Biochemist: Which surface of Arabidopsis thaliana DIR1, a putative lipid-transfer protein, does this antibody Fv cover?

The target is: AIDLCGMSQDELNECKPAVSKENPTSPSQPCCTALQHADFACLCGYKNSPWLGSFGVDPELASALPKQCGLANAPTC

The starting Fv is: VH: QVQLQESGPGLVKPSQTLSLTCSFSGFSASDSFFVVGWIRQPSGKGLEWLAHIDGADDKHYNPSLKSRLTISKDTSKNQVSLKITSVTAADTAVYFCAHLDVEHLAFAYWGQGTLVTVSS VL: DIQMTQSTSSLSASVGDRVTITCRASQSVEKYLNWYQQKPGKAVKLLIYYASKLASGVPSRFSGSGSGTDYTLTISSLQQEDFATYFCQQDYSSPLTFGQGTKLEIK

Computed backbone of the complex, before any changes:
């Protein structure tokens, strides 16, 4: 299956509630598991993408998500 | 499996309103990462983005055309529509609808296009 | 608004040639740059996204590179089916904008 920065569409969907502008939740365990194989440098390249707004994504929550999942090697964007 | 098809009037007289419909399958207007957009191409010329609409019904328009454009969606029918008011010969073009593929964050799936001619 | 310029409007080459098509943005688009192929009578096809990533189902002879304002699409060994018009497009900032296109003609 084709993925974005190491994450499939199903994996991206699993993380979406934790990065939503409205009523964000804590990240689910499946979301945090998916982030373990994500390419964070690739994801950081999308931080200014206009498509984040179209998906209701809060870029600050998205940047904080790896730390919320306890991933020690996550870069800051 | 993802398919989009544009339908439109073919011929429109100047000053009238152009109405276009994009019917699609293989994805749903209720999907979490839904975006469908309209792009046009005048004969022998480049592509121009017109508008897109997302799953939350937020609408985005090309500022140069914003006063004349209306995009909408009908989630139950899996259709997205575009209206362009007060058309002139400059609006003669092939009109495409396209679906943003979240795994590419790009318009990966396009319809075949529908030609609209504005002529007296 | 970010203008995308493809300085070559038409380009002729032979089957087997290496072909490079260029695209310049009026300001940095930070690799938020896509390449599309358009053939008469067919749906537009995404080739490259995020400057250098190959879209699903696209042959490996296509590649993209660049950063900042300068981007290229390369076809490493031109095939007969590659006769088409190629467009770059930025999605760094609204409005989304396309280059004027480069028509690739096969001798």
């Amino acid at each position: 299956a084709i993925d974005l920065c190491g994450m499939s569409q199903d994996e991206l969907n699993e993380c979406k509630p934790a990065v939503s502008k409205e009523n964000p939740t804590s990240p689910s365990q499946p979301c945090c598991t998916a982030l373990q194989h994500a390419d964070f440098a690739c994801l950081c390249g999308y931080k200014n993408s206009p498509w984040l707004g179209s998906f209701g994504v809060d870029p600050e929550l998205a940047s904080a998500l790896p730390k919320q999942c306890g991933l020690a090697n996550a870069p800051t964007c | 499996q993802v398919q989009l098809q544009e339908s439109g009037p073919g011929l429109v007289k100047p000053s009238q309103t152009l109405s276009l419909t994009c019917s699609f399958s293989g994805f749903s207007a209720s999907d979490s990462f839904f975006v469908v957009g309209w792009i046009r191409q005048p004969s022998g010329k480049g592509l121009e983005w017109l508008a897109h609409i997302d799953g939350a019904d937020d609408k985005h328009y090309n500022p140069s055309l914003k006063s004349r454009l209306t995009i909408s969606k009908d989630t139950s029918k899996n259709q997205v529509s575009l209206k362009i008011t007060s058309v002139t010969a400059a609006d003669t073009a092939v009109y495409f609808c396209a679906h943003l593929d979240v795994e590419h964050l790009a318009f990966a799936y396009w319809g075949q296009g529908t030609l609209v001619t504005v002529s007296s | 608004d970010i203008q995308m310029t493809q300085s070559t409007s038409s380009l002729s080459a032979s089957v087997g040639d290496r072909v490079t098509i260029t695209c310049r943005a009026s300001q940095s688009v930070e690799k938020y740059l896509n390449w599309y192929q358009q053939k008469p009578g067919k749906a537009v096809k995404l080739l490259i996204y995020y400057a250098s990533k190959l879209a699903s189902g696209v042959p490996s002879r296509f590649s993209g590179s660049g950063s900042g304002t300068d981007y290229t699409l390369t076809i490493s060994s031109l095939q007969q089916e590659d006769f088409a018009t190629y467009f770059c497009q930025q999605d760094y900032s609204s409005p989304l904008t396309f280059g004027q296109g480069t028509k690739l003609e096969i001798k």

Structural biologist: It covers a largely helical patch, formed by DIR1 residues between I2 and K16 and between C42 and F55. Numbering is sequential along each chain and follows no antibody scheme. Every structure and binding outcome we discuss is computed rather than measured.

Biochemist: Take VH F33G/D54N with VL P95E. In CDR-H1, F33 lies against DIR1 L12, N13, K16 and F55. In CDR-H2, D54 meets DIR1 S54, while P95 in CDR-L3 has no steady contact. Is binding left intact?

Structural biologist: No, it is predicted to suffer, so the start remains our incumbent, the best design so far. No reliable pose emerges. Losing the aromatic ring is a plausible cause, but this variant cannot separate the three substitutions.

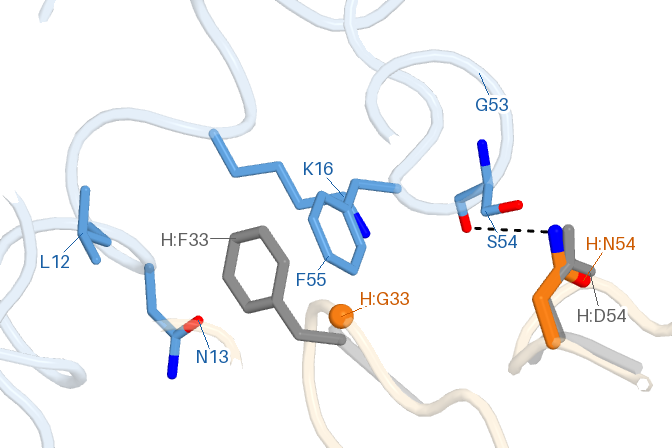
VH F33G/D54N near DIR1 L12, N13, K16 and G53 to F55, with old side chains gray, new ones orange and target residues blue. Dashes in these pictures mark polar contacts in a single prediction; the description keeps to bonds found in a majority of the models.

Biochemist: VL D91, in CDR-L3, touches DIR1 W51 and hydrogen-bonds to it. Does D91W strengthen or weaken the complex?

Structural biologist: It weakens the modelled complex and leaves the pose uncertain. Aspartate can accept a hydrogen bond from the indole of DIR1 W51. Tryptophan lacks that acceptor and may also crowd the site.

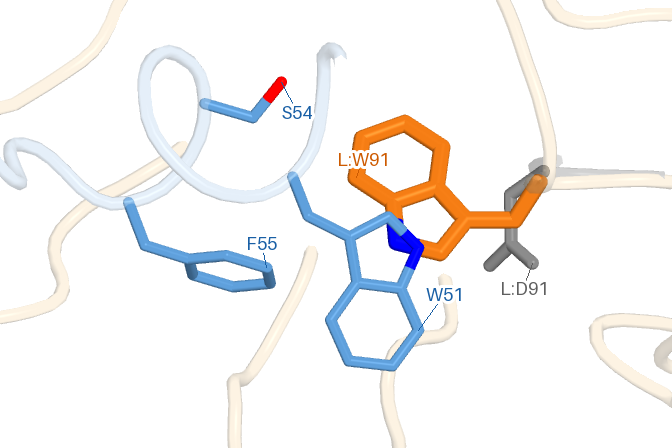
VL D91W near DIR1 W51, S54 and F55, with the old binder overlaid on the new pose.

Biochemist: VH F33G alone removes the ring resting on DIR1 L12, N13, K16 and F55. Should it go into affinity maturation?

Structural biologist: No, it seems to undermine predicted binding. There is no dependable pose to inspect, but I infer that glycine cannot replace the broad nonpolar surface of phenylalanine, and it may loosen the loop too.

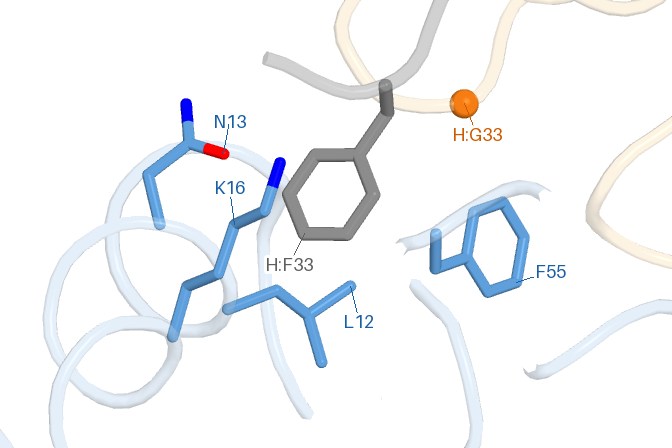
VH F33G beside DIR1 L12, N13, K16 and F55.

Biochemist: Consider VH S32D with VL Y49K/L96M. The backbone of S32, in CDR-H1, hydrogen-bonds to DIR1 K16. Framework Y49 grazes DIR1 Y46, and L96 in CDR-L3 sits against DIR1 W51. Should we expect improvement?

Structural biologist: No, expect a decline. The placement is too uncertain to give new contacts. Two new charges or altered packing around DIR1 W51 could be responsible, but no single substitution can be blamed.

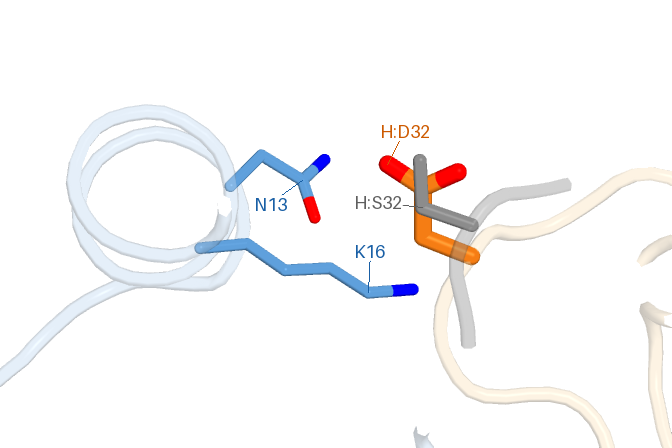
VH S32D beside DIR1 N13 and K16.

Biochemist: VL D91I replaces the aspartate bonded to DIR1 W51 with a branched hydrocarbon. Is this variant a stronger or weaker binder than the incumbent?

Structural biologist: Weaker, by prediction, and again without a trustworthy pose. Isoleucine is much smaller than tryptophan, so bulk alone is an unlikely explanation for both results. Each removes the hydrogen-bond acceptor, which suggests that DIR1 W51 favors a polar partner here.

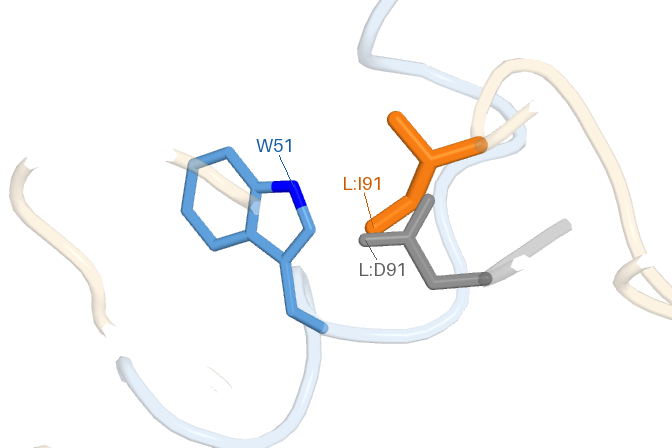
VL D91I beside DIR1 W51.

Biochemist: VL Y32, in CDR-L1, hydrogen-bonds to the DIR1 backbone from G45 to N48 and lies against G45, Y46, N48 and S49. Is binding gained or reduced with Y32F?

Structural biologist: Slightly gained in the prediction, making this the incumbent. Phenylalanine keeps contact with DIR1 Y46, N48 and S49 but gives up the hydrogen bonds. Perhaps those bonds do not repay the cost of stripping water from the hydroxyl; the contacts alone do not explain the gain.

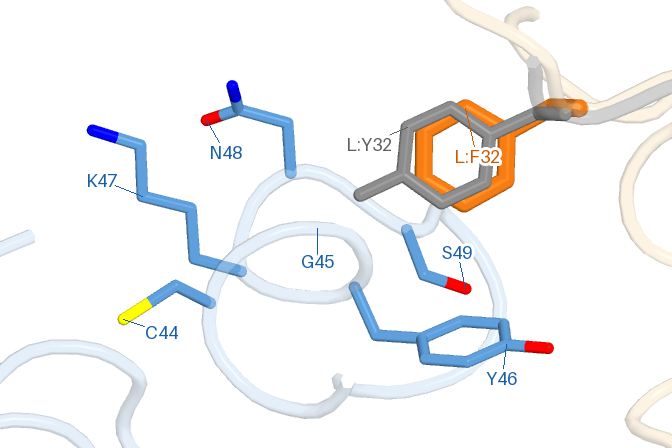
VL Y32F beside DIR1 C44 to S49.

Biochemist: Now VH F33Y/D54H/D101R. F33 covers DIR1 L12, N13, K16 and F55, D54 meets DIR1 S54, and D101 in CDR-H3 brushes DIR1 I2 and Q9. Does binding stay intact?

Structural biologist: No, predicted binding is impaired, and no convincing pose forms. The added hydroxyl might suit a partly nonpolar patch poorly, but replacing two aspartates also changes shape and charge, so the cause is unresolved.

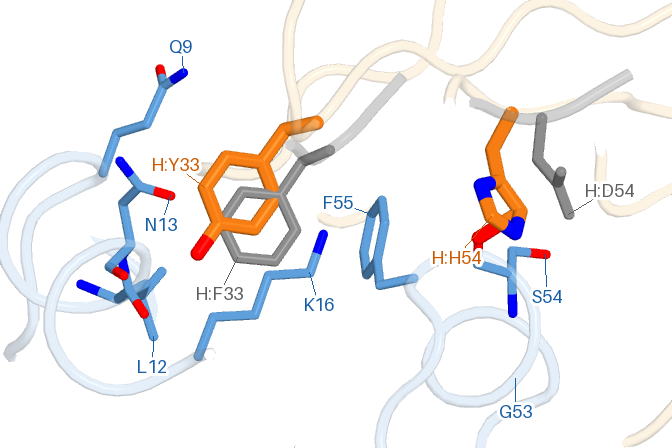
VH F33Y/D54H near DIR1 Q9, L12, N13, K16 and G53 to F55.

Biochemist: What about VH H60Y/V102L with VL Y92R? H60 in CDR-H2 skims DIR1 S54, V102 in CDR-H3 rests on DIR1 Q9 and F55, and Y92 in CDR-L3 just reaches DIR1 P50. Do they strengthen or weaken the complex?

Structural biologist: They strengthen the computed complex, and all three carry forward. VH L102 keeps valine's contacts and adds DIR1 L12. VH Y60 only grazes DIR1 G53 and S54, as VL R92 does P50. Leucine's longer reach into a hydrophobic patch is an attractive explanation, though it is not isolated here.

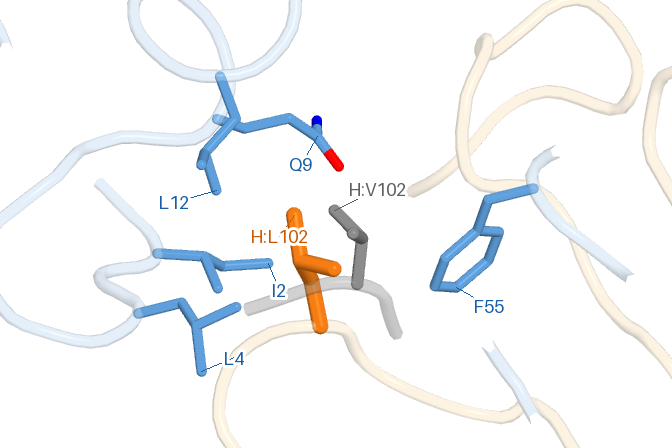
VH V102L among DIR1 I2, L4, Q9, L12 and F55.

Biochemist: VH E103, in CDR-H3, now makes only glancing contact with DIR1 I2, D3 and L4. Should E103K go into affinity maturation?

Structural biologist: It is optional; predicted binding seems unaffected, and the incumbent stays. Lysine settles against DIR1 I2. Elsewhere, VH H52 gains a hydrogen bond to DIR1 S54, while VH V35 loses contact with W51. Reversing the charge near DIR1 D3 brings no evident net benefit.

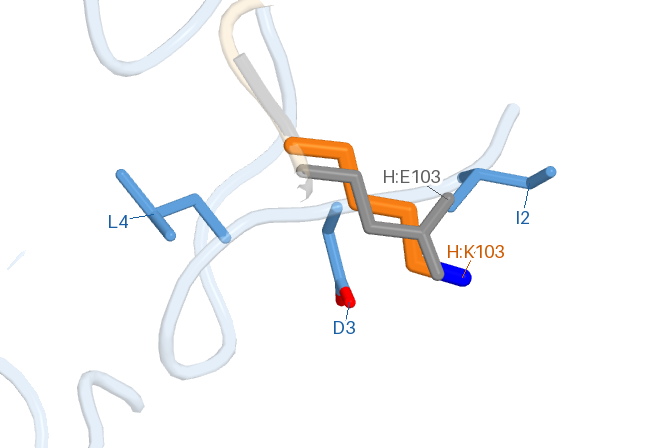
VH E103K beside DIR1 I2, D3 and L4.

Biochemist: Suppose we combine VH D31N/E103K with VL F32L. D31 in CDR-H1 has no steady partner, E103 skims DIR1 I2 to L4, and F32 now rests on DIR1 N48 and S49. Should the binder improve?

Structural biologist: Yes, improvement is expected, and this becomes the incumbent. VH N31 brushes DIR1 Q9, VH K103 lies against DIR1 D3 with a hydrogen bond between their backbones, and VL L32 contacts DIR1 Y46 and S49. VH F33 also reaches DIR1 Q9. Hydrogen bonds appear from VH H52 to DIR1 S54 and from VL E30 to DIR1 N48, while VL Y50 loses one to the backbone of DIR1 G45. Since VH E103K alone is neutral, the gain probably needs one or both of its companions.

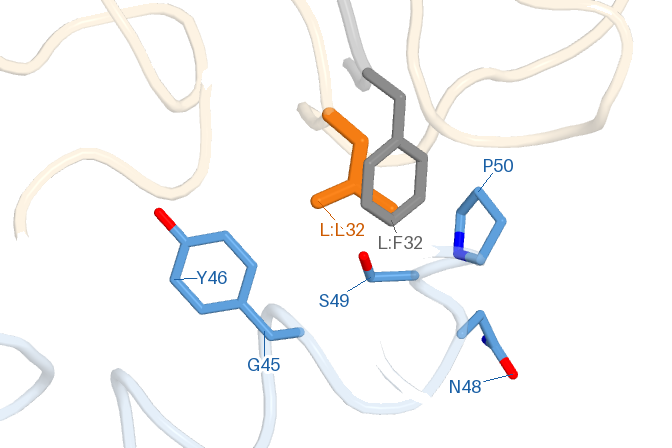
VL F32L beside DIR1 G45, Y46, N48, S49 and P50.

Biochemist: VH L105, in CDR-H3, nestles among DIR1 Y46, W51 and F55. Is the L105E variant stronger or weaker than the incumbent?

Structural biologist: Far weaker, as modelled. Glutamate still touches DIR1 Y46 and hydrogen-bonds to S49 and, through its own backbone, to W51, but the packing against W51 and F55 is gone. Nearby contacts rearrange, with VH F33 and L102 both losing DIR1 Q9. The new bonds probably cannot pay for burying a charge among aromatic rings.

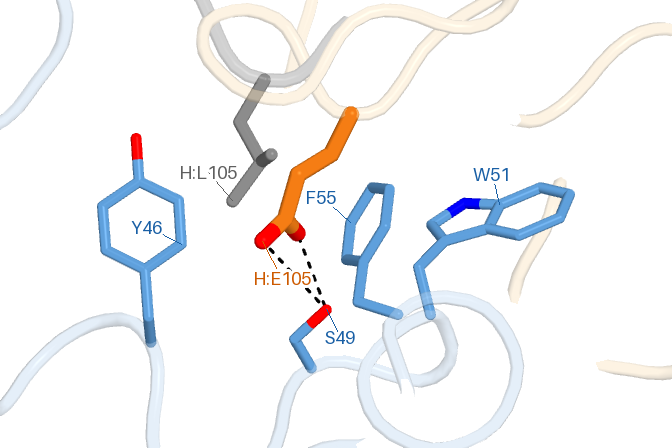
VH L105E among DIR1 Y46, S49, W51 and F55.

Biochemist: VH D101, in CDR-H3, has no persistent target contact in the incumbent. Is binding gained or reduced with D101E?

Structural biologist: A slight gain is predicted, so the substitution is kept. Glutamate has no steady contact either, so the interface offers no explanation. Carrying the same charge on a longer side chain might suit the loop's conformation.

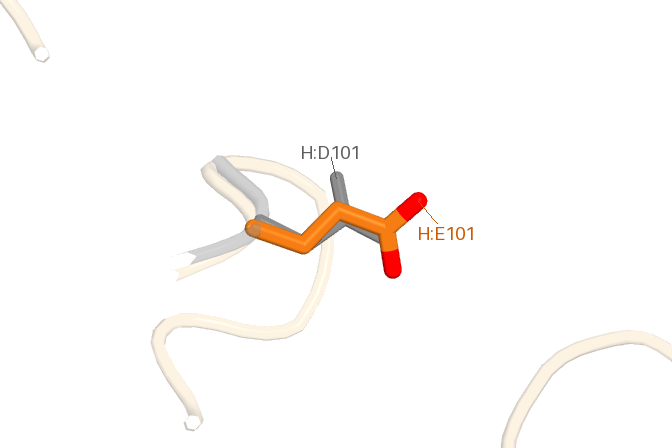
VH D101E, with no DIR1 residue close enough to be drawn.

Biochemist: Take VH D58G/L102V/K103E. D58 in CDR-H2 has no steady contact, L102 touches DIR1 L4, Q9, L12 and F55, and K103 pairs with the backbone of DIR1 D3. Is binding left intact?

Structural biologist: No, computed binding is impaired, and the incumbent stands. VH G58 finds no partner, and VH V102 loses DIR1 L4. VH E103 trades the backbone pairing for hydrogen bonds to DIR1 Q9 and touches I2, D3 and Q9, while VL S56 picks up DIR1 I2. The shorter hydrophobic reach and lost pairing may outweigh these additions, though glycine's flexibility could also contribute.

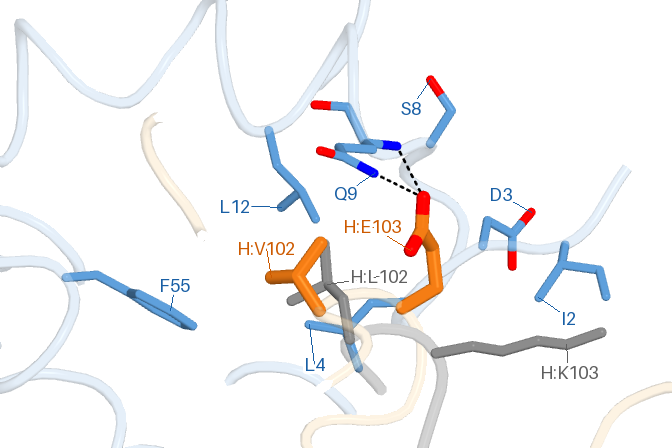
VH L102V/K103E near DIR1 I2, D3, L4, S8, Q9, L12 and F55.

Biochemist: In this incumbent, VH F33 spans DIR1 Q9, L12, N13, K16 and F55. Does F33G strengthen or weaken the complex here?

Structural biologist: It greatly weakens the predicted complex. Glycine scarcely reaches DIR1 F55, VH S32 loses its hydrogen bonds to DIR1 N13 and K16, and VH V35 leaves DIR1 W51. New contacts with DIR1 I2 and S54 do not compensate. The ring apparently both covers the helix and holds its neighbors in place.

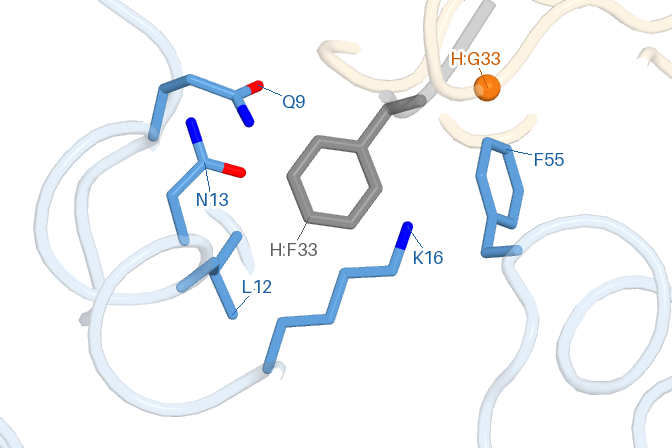
VH F33G beside DIR1 Q9, L12, N13, K16 and F55.

Biochemist: Which design is best overall?

Structural biologist: The one carrying VH D31N/H60Y/D101E/V102L/E103K and VL Y32L/Y92R. It is predicted to bind far better than the start, with moderate confidence in its interface.

Its sequence is: VH: QVQLQESGPGLVKPSQTLSLTCSFSGFSASNSFFVVGWIRQPSGKGLEWLAHIDGADDKYYNPSLKSRLTISKDTSKNQVSLKITSVTAADTAVYFCAHLELKHLAFAYWGQGTLVTVSS VL: DIQMTQSTSSLSASVGDRVTITCRASQSVEKLLNWYQQKPGKAVKLLIYYASKLASGVPSRFSGSGSGTDYTLTISSLQQEDFATYFCQQDRSSPLTFGQGTKLEIK

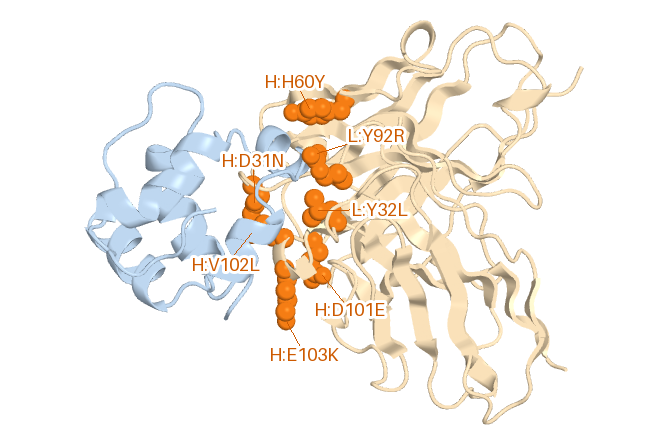
The final complex, with DIR1 pale blue, the Fv pale orange and side chains that differ from the start as orange spheres.

Biochemist: So what does DIR1 want from a binder?

Structural biologist: The predictions favor nonpolar cover for its W51 and F55, with a few well-placed polar partners. The clearest cases are phenylalanine at VH 33 across the helix, leucine at VH 105 among the aromatic rings, and aspartate at VL 91 bonded to DIR1 W51. VH V35, H52, L100 and F107 and VL L96 also surround that tryptophan, though none is varied alone.

More tentatively, they favor leucine at VH 102, backbone pairing between VH K103 and DIR1 D3, a nonpolar side chain at VL 32 and, slightly, glutamate at VH 101. They argue against stripping the ring from VH 33, putting an acid at VH 105 or making VL 91 hydrophobic, and against assuming that extra hydrogen bonds will make up for lost packing.